# Nanobody variants against a Bacteroidota Uma2 family endonuclease

The target was a Uma2 family endonuclease from Bacteroidota, possibly a single domain of it: MQITKPSRRPGAISQRRRKATPEQYFAFEARSVRKHEYIDGEIRLMPYTSENHGLIVANLIALLHSALKGSGCRVYPSDRMLYVPPTGNYYYPDVMVVCGESLFHQFKPRMVATLNPTVLIEVLSESTGEYDETMKWYNYKQIDTLQQYVRVSQDQVRLDLYTRVGTTHDWLNTFAEQLDQTVTIGSCEIRVSEVYEHIITN

The starting binder was a 116-residue nanobody: QLQLVESGGGLVQAGGSLRLSCTASGSAVAMGWFRQGPGKEREFVAVIFGSQGLTYYVDSVKGRFTISRDNAKNTLYLQMNSLKSEDTAVYYCAANRILKPEYDYWGKGTRVTVSS

Folding the sequences together gives this model.
């Protein structure tokens, strides 16, 4: 019961269509001015982001970039596509950390998606529903290299951290909600107040 | 690069206690203990992660073993209480400087024997 390509109108209501193939998605995405994720055969427009979302992402990139110098890890903004092979889905995470050599899934000469993130971070938008967050986490768990998934609220001081521990199938769930707390992201010690620098709340 | 040296192994009666130490030549984001019993594969025991000291244990040692770390000394500890014969193993310290699925750095191990 799904949608269309090229998409002419964003929105929840679509003409009945067969799902898009990955080849169709890449062709569509190559021509698009906005980013789309590919989830279970559906091409989904990424929502426009808020001032706070942009500021939090910038803070995270700066903090991680500085802390990761010399570590063999690099941080990327949402310009880098992620491929999840077990589910066949493609995403643009808000922040992605890759350690060691990057591995890519290549569909066209200049279109690659990263296969091997170590850390994925999502900054929650006002439109993010519980179902969408659960599905992202389900997909990201399938990535064998992933060691940590972090959700950052833009509406309140809150980070939720899921860290792979012990055996490869166990995750430790923790959170922080005070500005004077410190969290460990990847190998980096990050003060919560620095993540929320310049964030204005009423 | 990162070197790990375990100590504190020995012979102990069932129900007894033993404390293992592992001194690292530098800092690590994750440090843990693994063990290998006679004729068995190496298995996970416990890990401590990050500066806040988040811990995780295999079920068979929960409530009996306590992992801790002194960051100033780069030293990892395993306090083992209420020891059972099934805890008999060579205990290995392991560490990573970055988060990874496999641990890059390992000690040579220290032997723990629990007699009935």
């Amino acid at each position: 019961m799904q949608i269309t390509k090229p998409s002419r109108r964003p929105g929840a209501i679509s003409q009945r269509r067969r799902k898009a193939t990955p080849e169709q998605y890449f062709a569509f995405e190559a021509r698009s001015v906005r980013k789309h994720e590919y989830i279970d055969g559906e091409i989904r427009l990424m929502p426009y982001t808020s001032e706070n979302h942009g500021l939090i992402v910038a803070n995270l990139i700066a903090l991680l970039h500085s802390a990761l110098k010399g570590s063999g890890c690099r941080v990327y903004p949402s310009d880098r596509m992620l491929y999840v092979p077990p589910t066949g889905n493609y995403y643009y995470p808000d922040v992605m950390v890759v350690c060691g050599e990057s591995l890519f899934h290549q569909f066209k000469p200049r279109m690659v998606a990263t296969l091997n993130p170590t850390v994925l971070i999502e900054v929650l938008s006002e439109s993010t529903g519980e179902y969408d967050e659960t599905m992202k986490w389900y997909n990201y768990k399938q990535i064998d290299t992933l060691q940590q998934y972090v959700r950052v609220s833009q509406d309140q001081v809150r980070l939720d951290l899921y860290t792979r521990v012990g055996t490869t199938h166990d995750w430790l769930n923790t959170f922080a909600e005070q500005l004077d707390q410190t969290v460990t992201i990847g190998s980096c010690e990050i003060r919560v107040s620095e993540v929320y620098e310049h964030i204005i709340t009423n | 690069q990162l070197q790990l040296v375990e100590s504190g192994g020995g012979l102990v009666q069932a129900g007894g206690s033993l404390r293992l130490s592992c001194t690292a030549s530098g800092s690590a984001v994750a440090m843990g203990w693994f063990r290998q019993g006679p004729g068995k594969e190496r298995e996970f025991v416990a890990v401590i992660f990050g500066s806040q000291g988040l811990t995780y244990y295999v079920d068979s040692v929960k409530g009996r073993f306590t992992i801790s770390r002194d960051n100033a000394k780069n030293t990892l500890y395993l306090q083992m209480n209420s020891l059972k014969s099934e805890d008999t193993a060579v205990y290995y310290c392991a560490a990573n400087r970055i988060l990874k699925p496999e641990y890059d750095y390992w000690g040579k191990g220290t032997r723990v024997t629990v007699s009935s």

Numbering is sequential along each chain and follows no antibody scheme. The site lay on the target's strands around T163, L172 and T184 and on the adjoining loops. The nanobody met it with V29 in CDR1, with F49, S51, Q52, L54 and Y56 in and beside CDR2, and with I98, L99 and P101 in CDR3. All structures and binding effects here are computed estimates, presumably reasonable but never measured.

1. The short version for V47->A with F49->W: binding was predicted to worsen. At the start of CDR2, F49 had rested on target T163 and T184, while framework residue V47 had grazed target V165. The mutant could not be placed reliably. Tryptophan may have been too bulky, but its effect could not be separated from that of trimming V47.

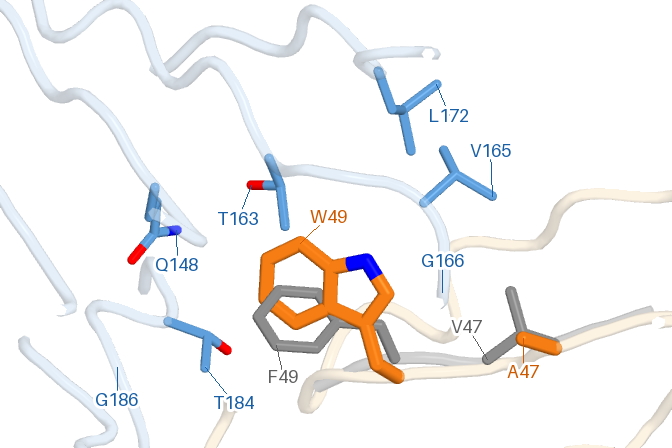
V47->A and F49->W near target T163, V165 and T184, with old side chains in gray, new ones in orange and target residues in blue. Dashes in these pictures mark polar contacts in a single prediction; the text counts only contacts that most of the models share.

2. The Y56->F mutant showed reduced predicted binding to the target. Y56, just past CDR2, had lain against target V165 and D170 and hydrogen-bonded to D170. Phenylalanine keeps the ring but lacks the hydroxyl. No dependable pose emerged, though the result suggested that a ring beside this aspartate benefited from a hydrogen-bond donor.

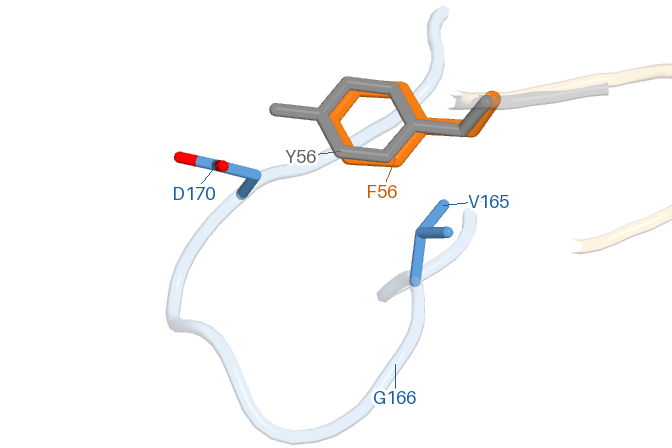
Y56->F beside target V165, G166 and D170.

3. When S51->V and Y56->T were introduced, the complex was predicted to be tighter, and this mutant became the running best. S51 had hydrogen-bonded to target E189. Valine instead packed against target T182, V183 and E189, with a backbone hydrogen bond to T184. T56 lost the tyrosine's contacts and touched target L172. Nearby, binder Q52 moved its hydrogen bonding from target T182 and T184 to T174, and binder V47 and F49 settled against target V165. A beta-branched valine plausibly suited the strand, though neither replacement was tested alone.

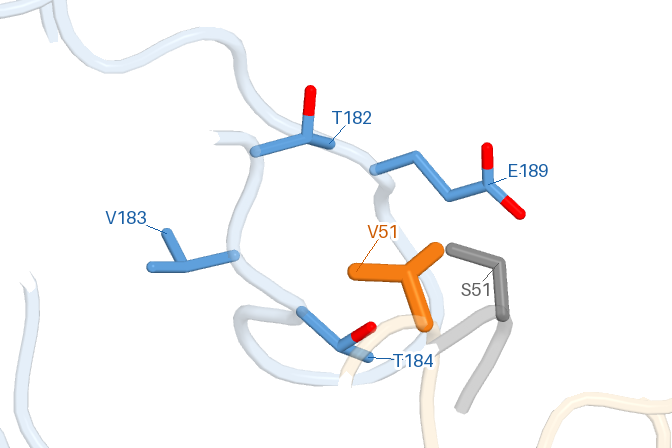
S51->V beside target T182, V183, T184 and E189.

4. Mutant G50->M with T56->N, assessed against the target: a large loss in predicted affinity. G50 in CDR2 had only brushed target T184, and T56 had leaned on target L172. The mutant's position was uncertain. There may have been no room for methionine where glycine sat, although the more polar asparagine could also have contributed.

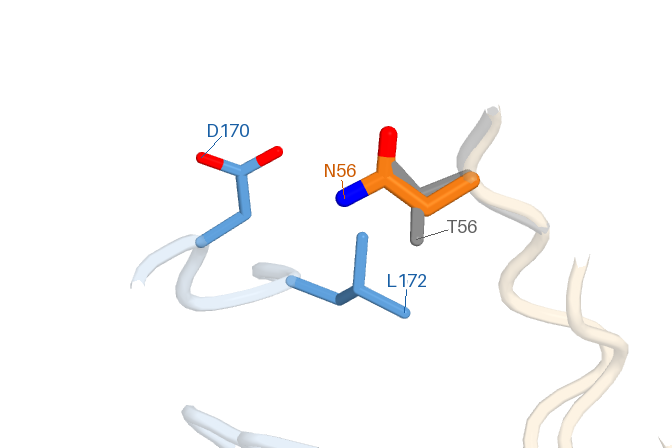
T56->N near target D170 and L172, with the mutant laid onto the earlier design's pose.

5. For I98->Q, the prediction in short was better binding, and the replacement was carried forward. I98 in CDR3 had packed against target C73, C99 and S187. Glutamine exchanged those contacts for a hydrogen bond to the backbone of target S71. An amide able to reach that loop apparently served better than a branched hydrocarbon.

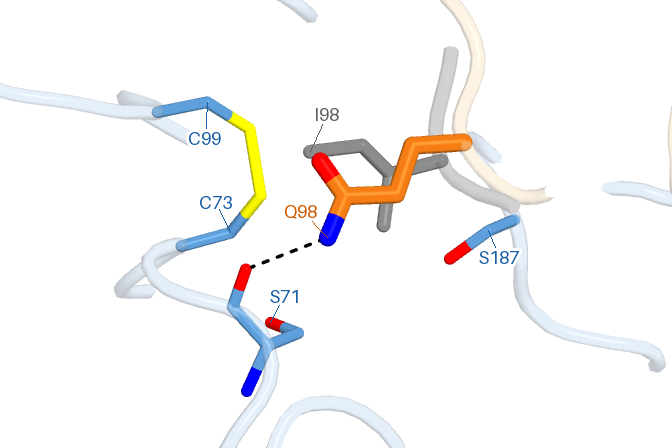
I98->Q among target S71, C73, C99 and S187.

6. The mutant carrying F49->I and T56->Y showed improved modelled binding and became the running best. F49 had touched target T163, V165 and T184, of which the smaller isoleucine kept only T163. Tyrosine at 56 kept target L172 and recovered V165 and the hydrogen bond to D170. Binder V29 gained target T184, binder P101 shifted from target Q147 to T167, and binder V47 left target V165. The gain fitted the value of the hydroxyl suggested by mutant 2, but the share of each replacement remained unknown.

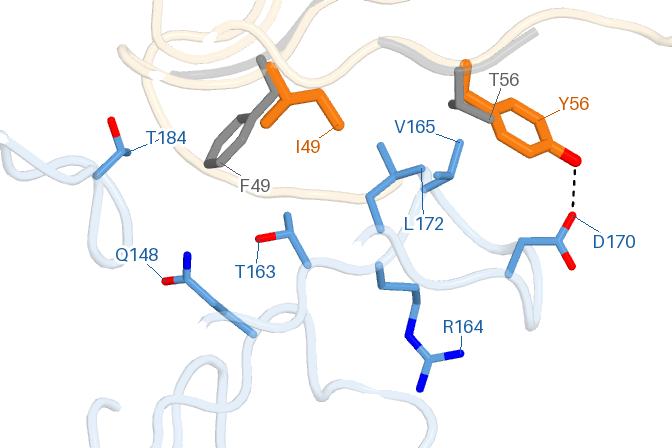
F49->I and T56->Y with target T163, V165, D170, L172 and T184.

7. With Q98->I and L99->F introduced, the modelled complex was much weaker. Q98 had bonded to the backbone of target S71, and its neighbour L99 had nestled among target Q147, Q148, T163 and G186. No convincing arrangement was found for the mutant. Isoleucine cannot make a side-chain hydrogen bond, and phenylalanine may have fitted the leucine's space poorly.

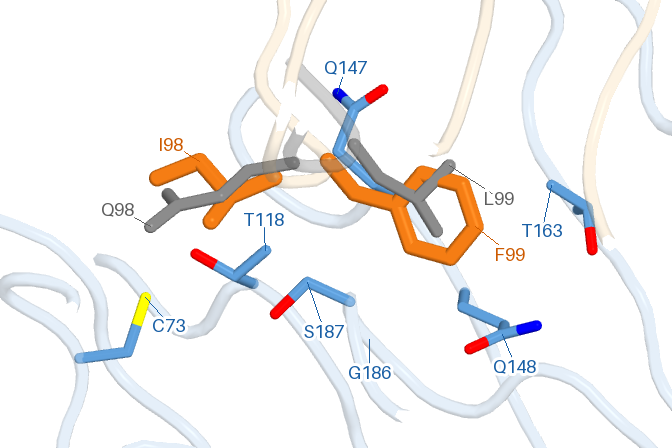
Q98->I and L99->F near target C73, Q147, Q148, T163 and S187.

8. Mutant Q52->Y with P101->Y, set against the target, gave a large drop in computed affinity. Q52 had lain on target T174, hydrogen-bonding to it and to the backbone of F175, while P101 had rested on target T167. The new contacts could not be established. Large aromatic rings may have disrupted the glutamine's bonding, the proline's shaping of CDR3, or both.

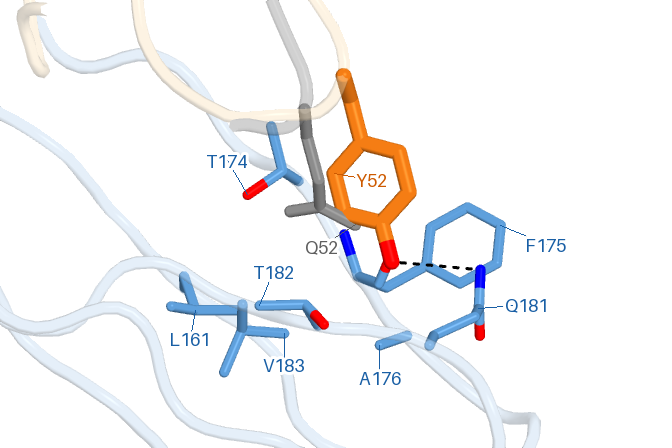
Q52->Y near target T174, F175, A176 and T182.

9. The short version for V51->Y with Y56->M: much worse binding was expected. V51 had fitted against the target strand from T182 to T184, and Y56 had covered target V165, D170 and L172. The mutant had no trustworthy pose. Tyrosine was perhaps too large for the strand contact, and methionine could not replace the hydroxyl's bond to target D170.

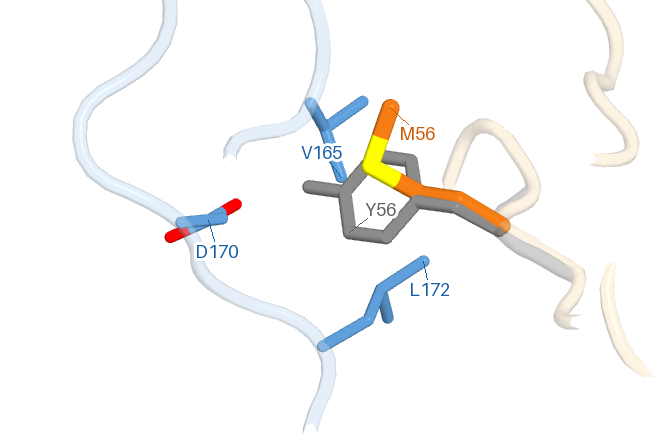
Y56->M near target V165, D170 and L172, with the mutant overlaid on the earlier design's pose.

10. The V51->A mutant showed reduced binding in the prediction. Alanine kept the backbone hydrogen bond to target T184 and the contacts with T182 and E189, but no longer reached V183. Binder V29 also lost target T184, and binder Q52 lost its bond to target T174. This single replacement suggested that valine's extra methyl groups both filled space and steadied neighbouring contacts.

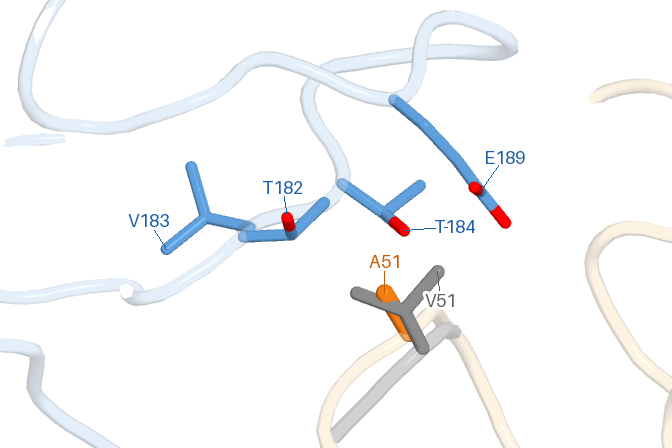
V51->A against target T182, V183, T184 and E189.

11. When L54->N and Y56->N were introduced, the complex was computed to be far weaker. L54 in CDR2 had lain across target L172 and T174, next to Y56 on target V165, D170 and L172. The mutant could not be positioned with confidence. Short polar amides were probably poor cover for the nonpolar patch formed by target V165 and L172.

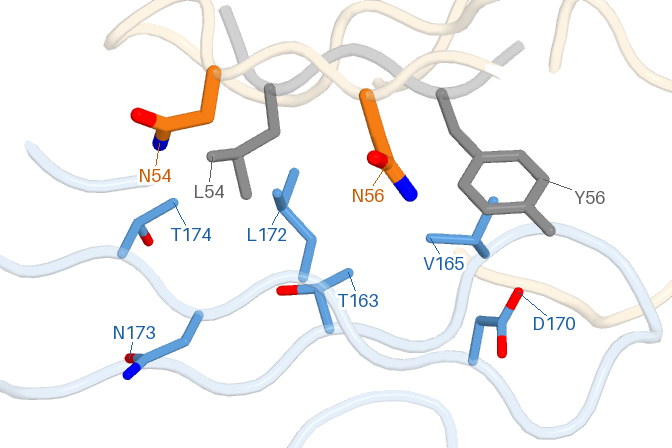
L54->N and Y56->N near target V165, D170, L172 and T174.

12. Mutant K100->R with E102->K, assessed against the target: a loss in predicted affinity. Both CDR3 positions were peripheral. K100 had skimmed target Q147, and arginine only skimmed Q147 and G166. E102 had brushed target T167, whereas lysine made no lasting contact. These marginal contacts did not explain the loss.

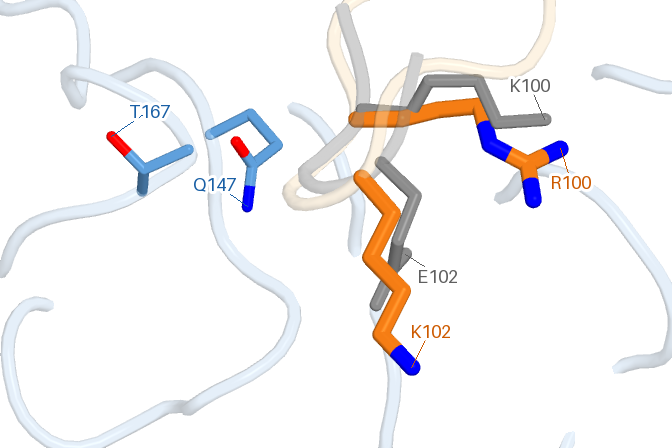
K100->R and E102->K near target Q147 and T167.

13. For V51->S with Q98->G, the prediction in short was much worse binding. V51 had packed along target T182, V183 and E189, and Q98 had bonded to the backbone of target S71. How the mutant would sit was unclear. Serine offers less nonpolar surface, while glycine removes the side-chain amide and can loosen a loop, so either could have contributed.

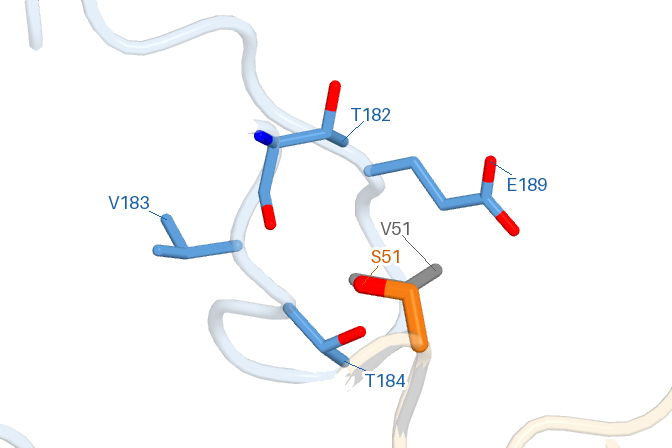
V51->S beside target T182, V183, T184 and E189, with the mutant laid onto the earlier design's pose.

14. The L99->F mutant showed sharply reduced predicted binding. Like leucine, phenylalanine touched target Q147, Q148 and T163. It traded target G186 for T184 and added a backbone hydrogen bond to S187. However, binder V29 lost target T184 and binder I49 lost target T163, so the ring seemed to make its contacts at its neighbours' expense. This replacement alone could have accounted for the result of mutant 7.

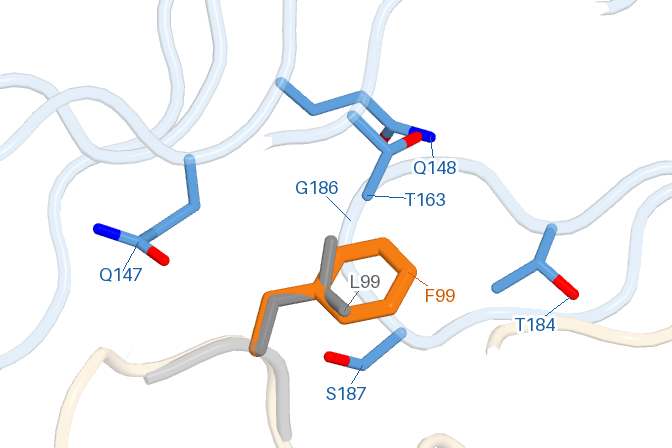
L99->F among target Q147, Q148, T163, T184, G186 and S187.

15. With V29->H and P101->Q introduced, the complex was expected to be much weaker. V29 in CDR1 had rested on target T184, and P101 on target T167. No reliable placement resulted. Both replacements put larger polar groups where compact nonpolar ones had met threonines. As in mutant 8, the cost of losing the proline was not isolated.

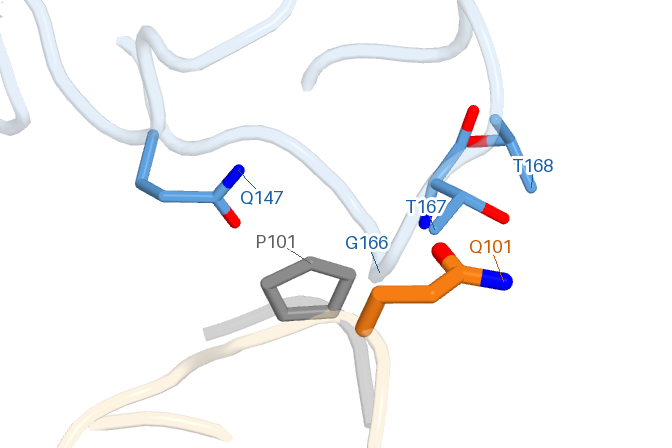
P101->Q near target Q147, G166 and T167, with the mutant overlaid on the earlier design's pose.

16. Mutant L54->P, set against the target, gave a large loss in modelled affinity. Leucine had covered target L172 and T174, and the mutant's binding position was unresolved. Proline has less reach and restricts the backbone, so it may have both removed that packing and distorted CDR2.

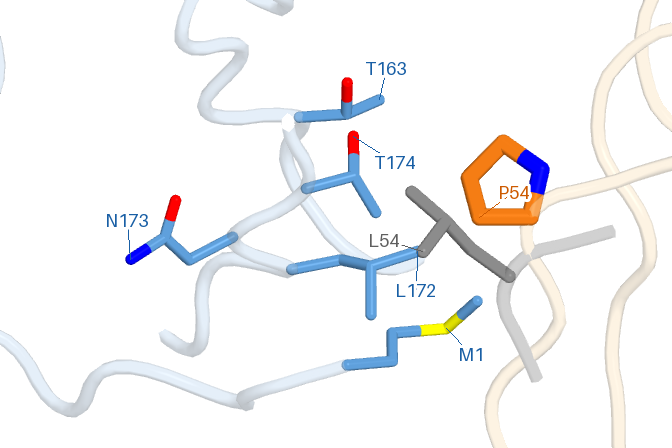
L54->P near target L172, N173 and T174.

The best design overall was mutant 6: QLQLVESGGGLVQAGGSLRLSCTASGSAVAMGWFRQGPGKEREFVAVIIGVQGLTYYVDSVKGRFTISRDNAKNTLYLQMNSLKSEDTAVYYCAANRQLKPEYDYWGKGTRVTVSS

It differed from the start by F49->I, S51->V and I98->Q, with position 56 back at tyrosine. Its predicted binding was far better than that of the start, although confidence in its modelled interface was only moderate.

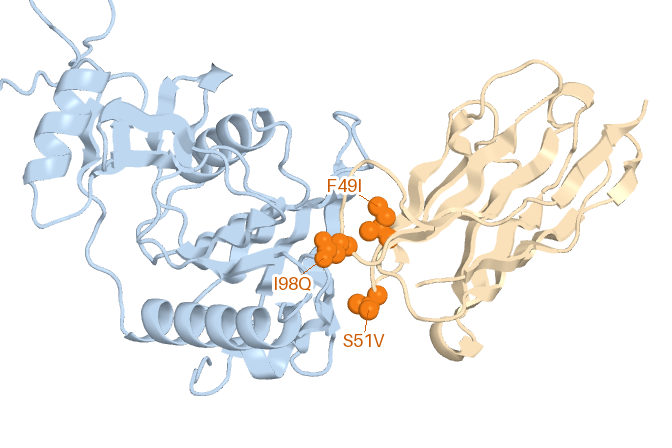
The whole final complex, with the target in pale blue, the binder in pale orange and the side chains from F49->I, S51->V and I98->Q as orange spheres.

In and beside CDR2, the predictions favored valine at 51 against the target strand from T182 to T184, leucine at 54 over target L172 and T174, and tyrosine at 56 to cover target V165 and hydrogen-bond to D170. In CDR3, they favored glutamine at 98 to reach the backbone of target S71, and leucine at 99 among target Q147, Q148, T163 and G186. Each of these preferences was supported by a single replacement. Compact nonpolar V29, I49 and P101 and hydrogen-bonding Q52 completed the binder's interface, on weaker evidence because they were changed only in pairs.

The predictions argued against shrinking V51, removing the hydroxyl of Y56, putting proline at 54 or putting phenylalanine at 99. Paired replacements also cautioned against added bulk at 29, 49 to 52 and 101. Overall, they favored medium-sized aliphatic side chains over the target's threonine-rich strands, with hydrogen-bonding groups around them.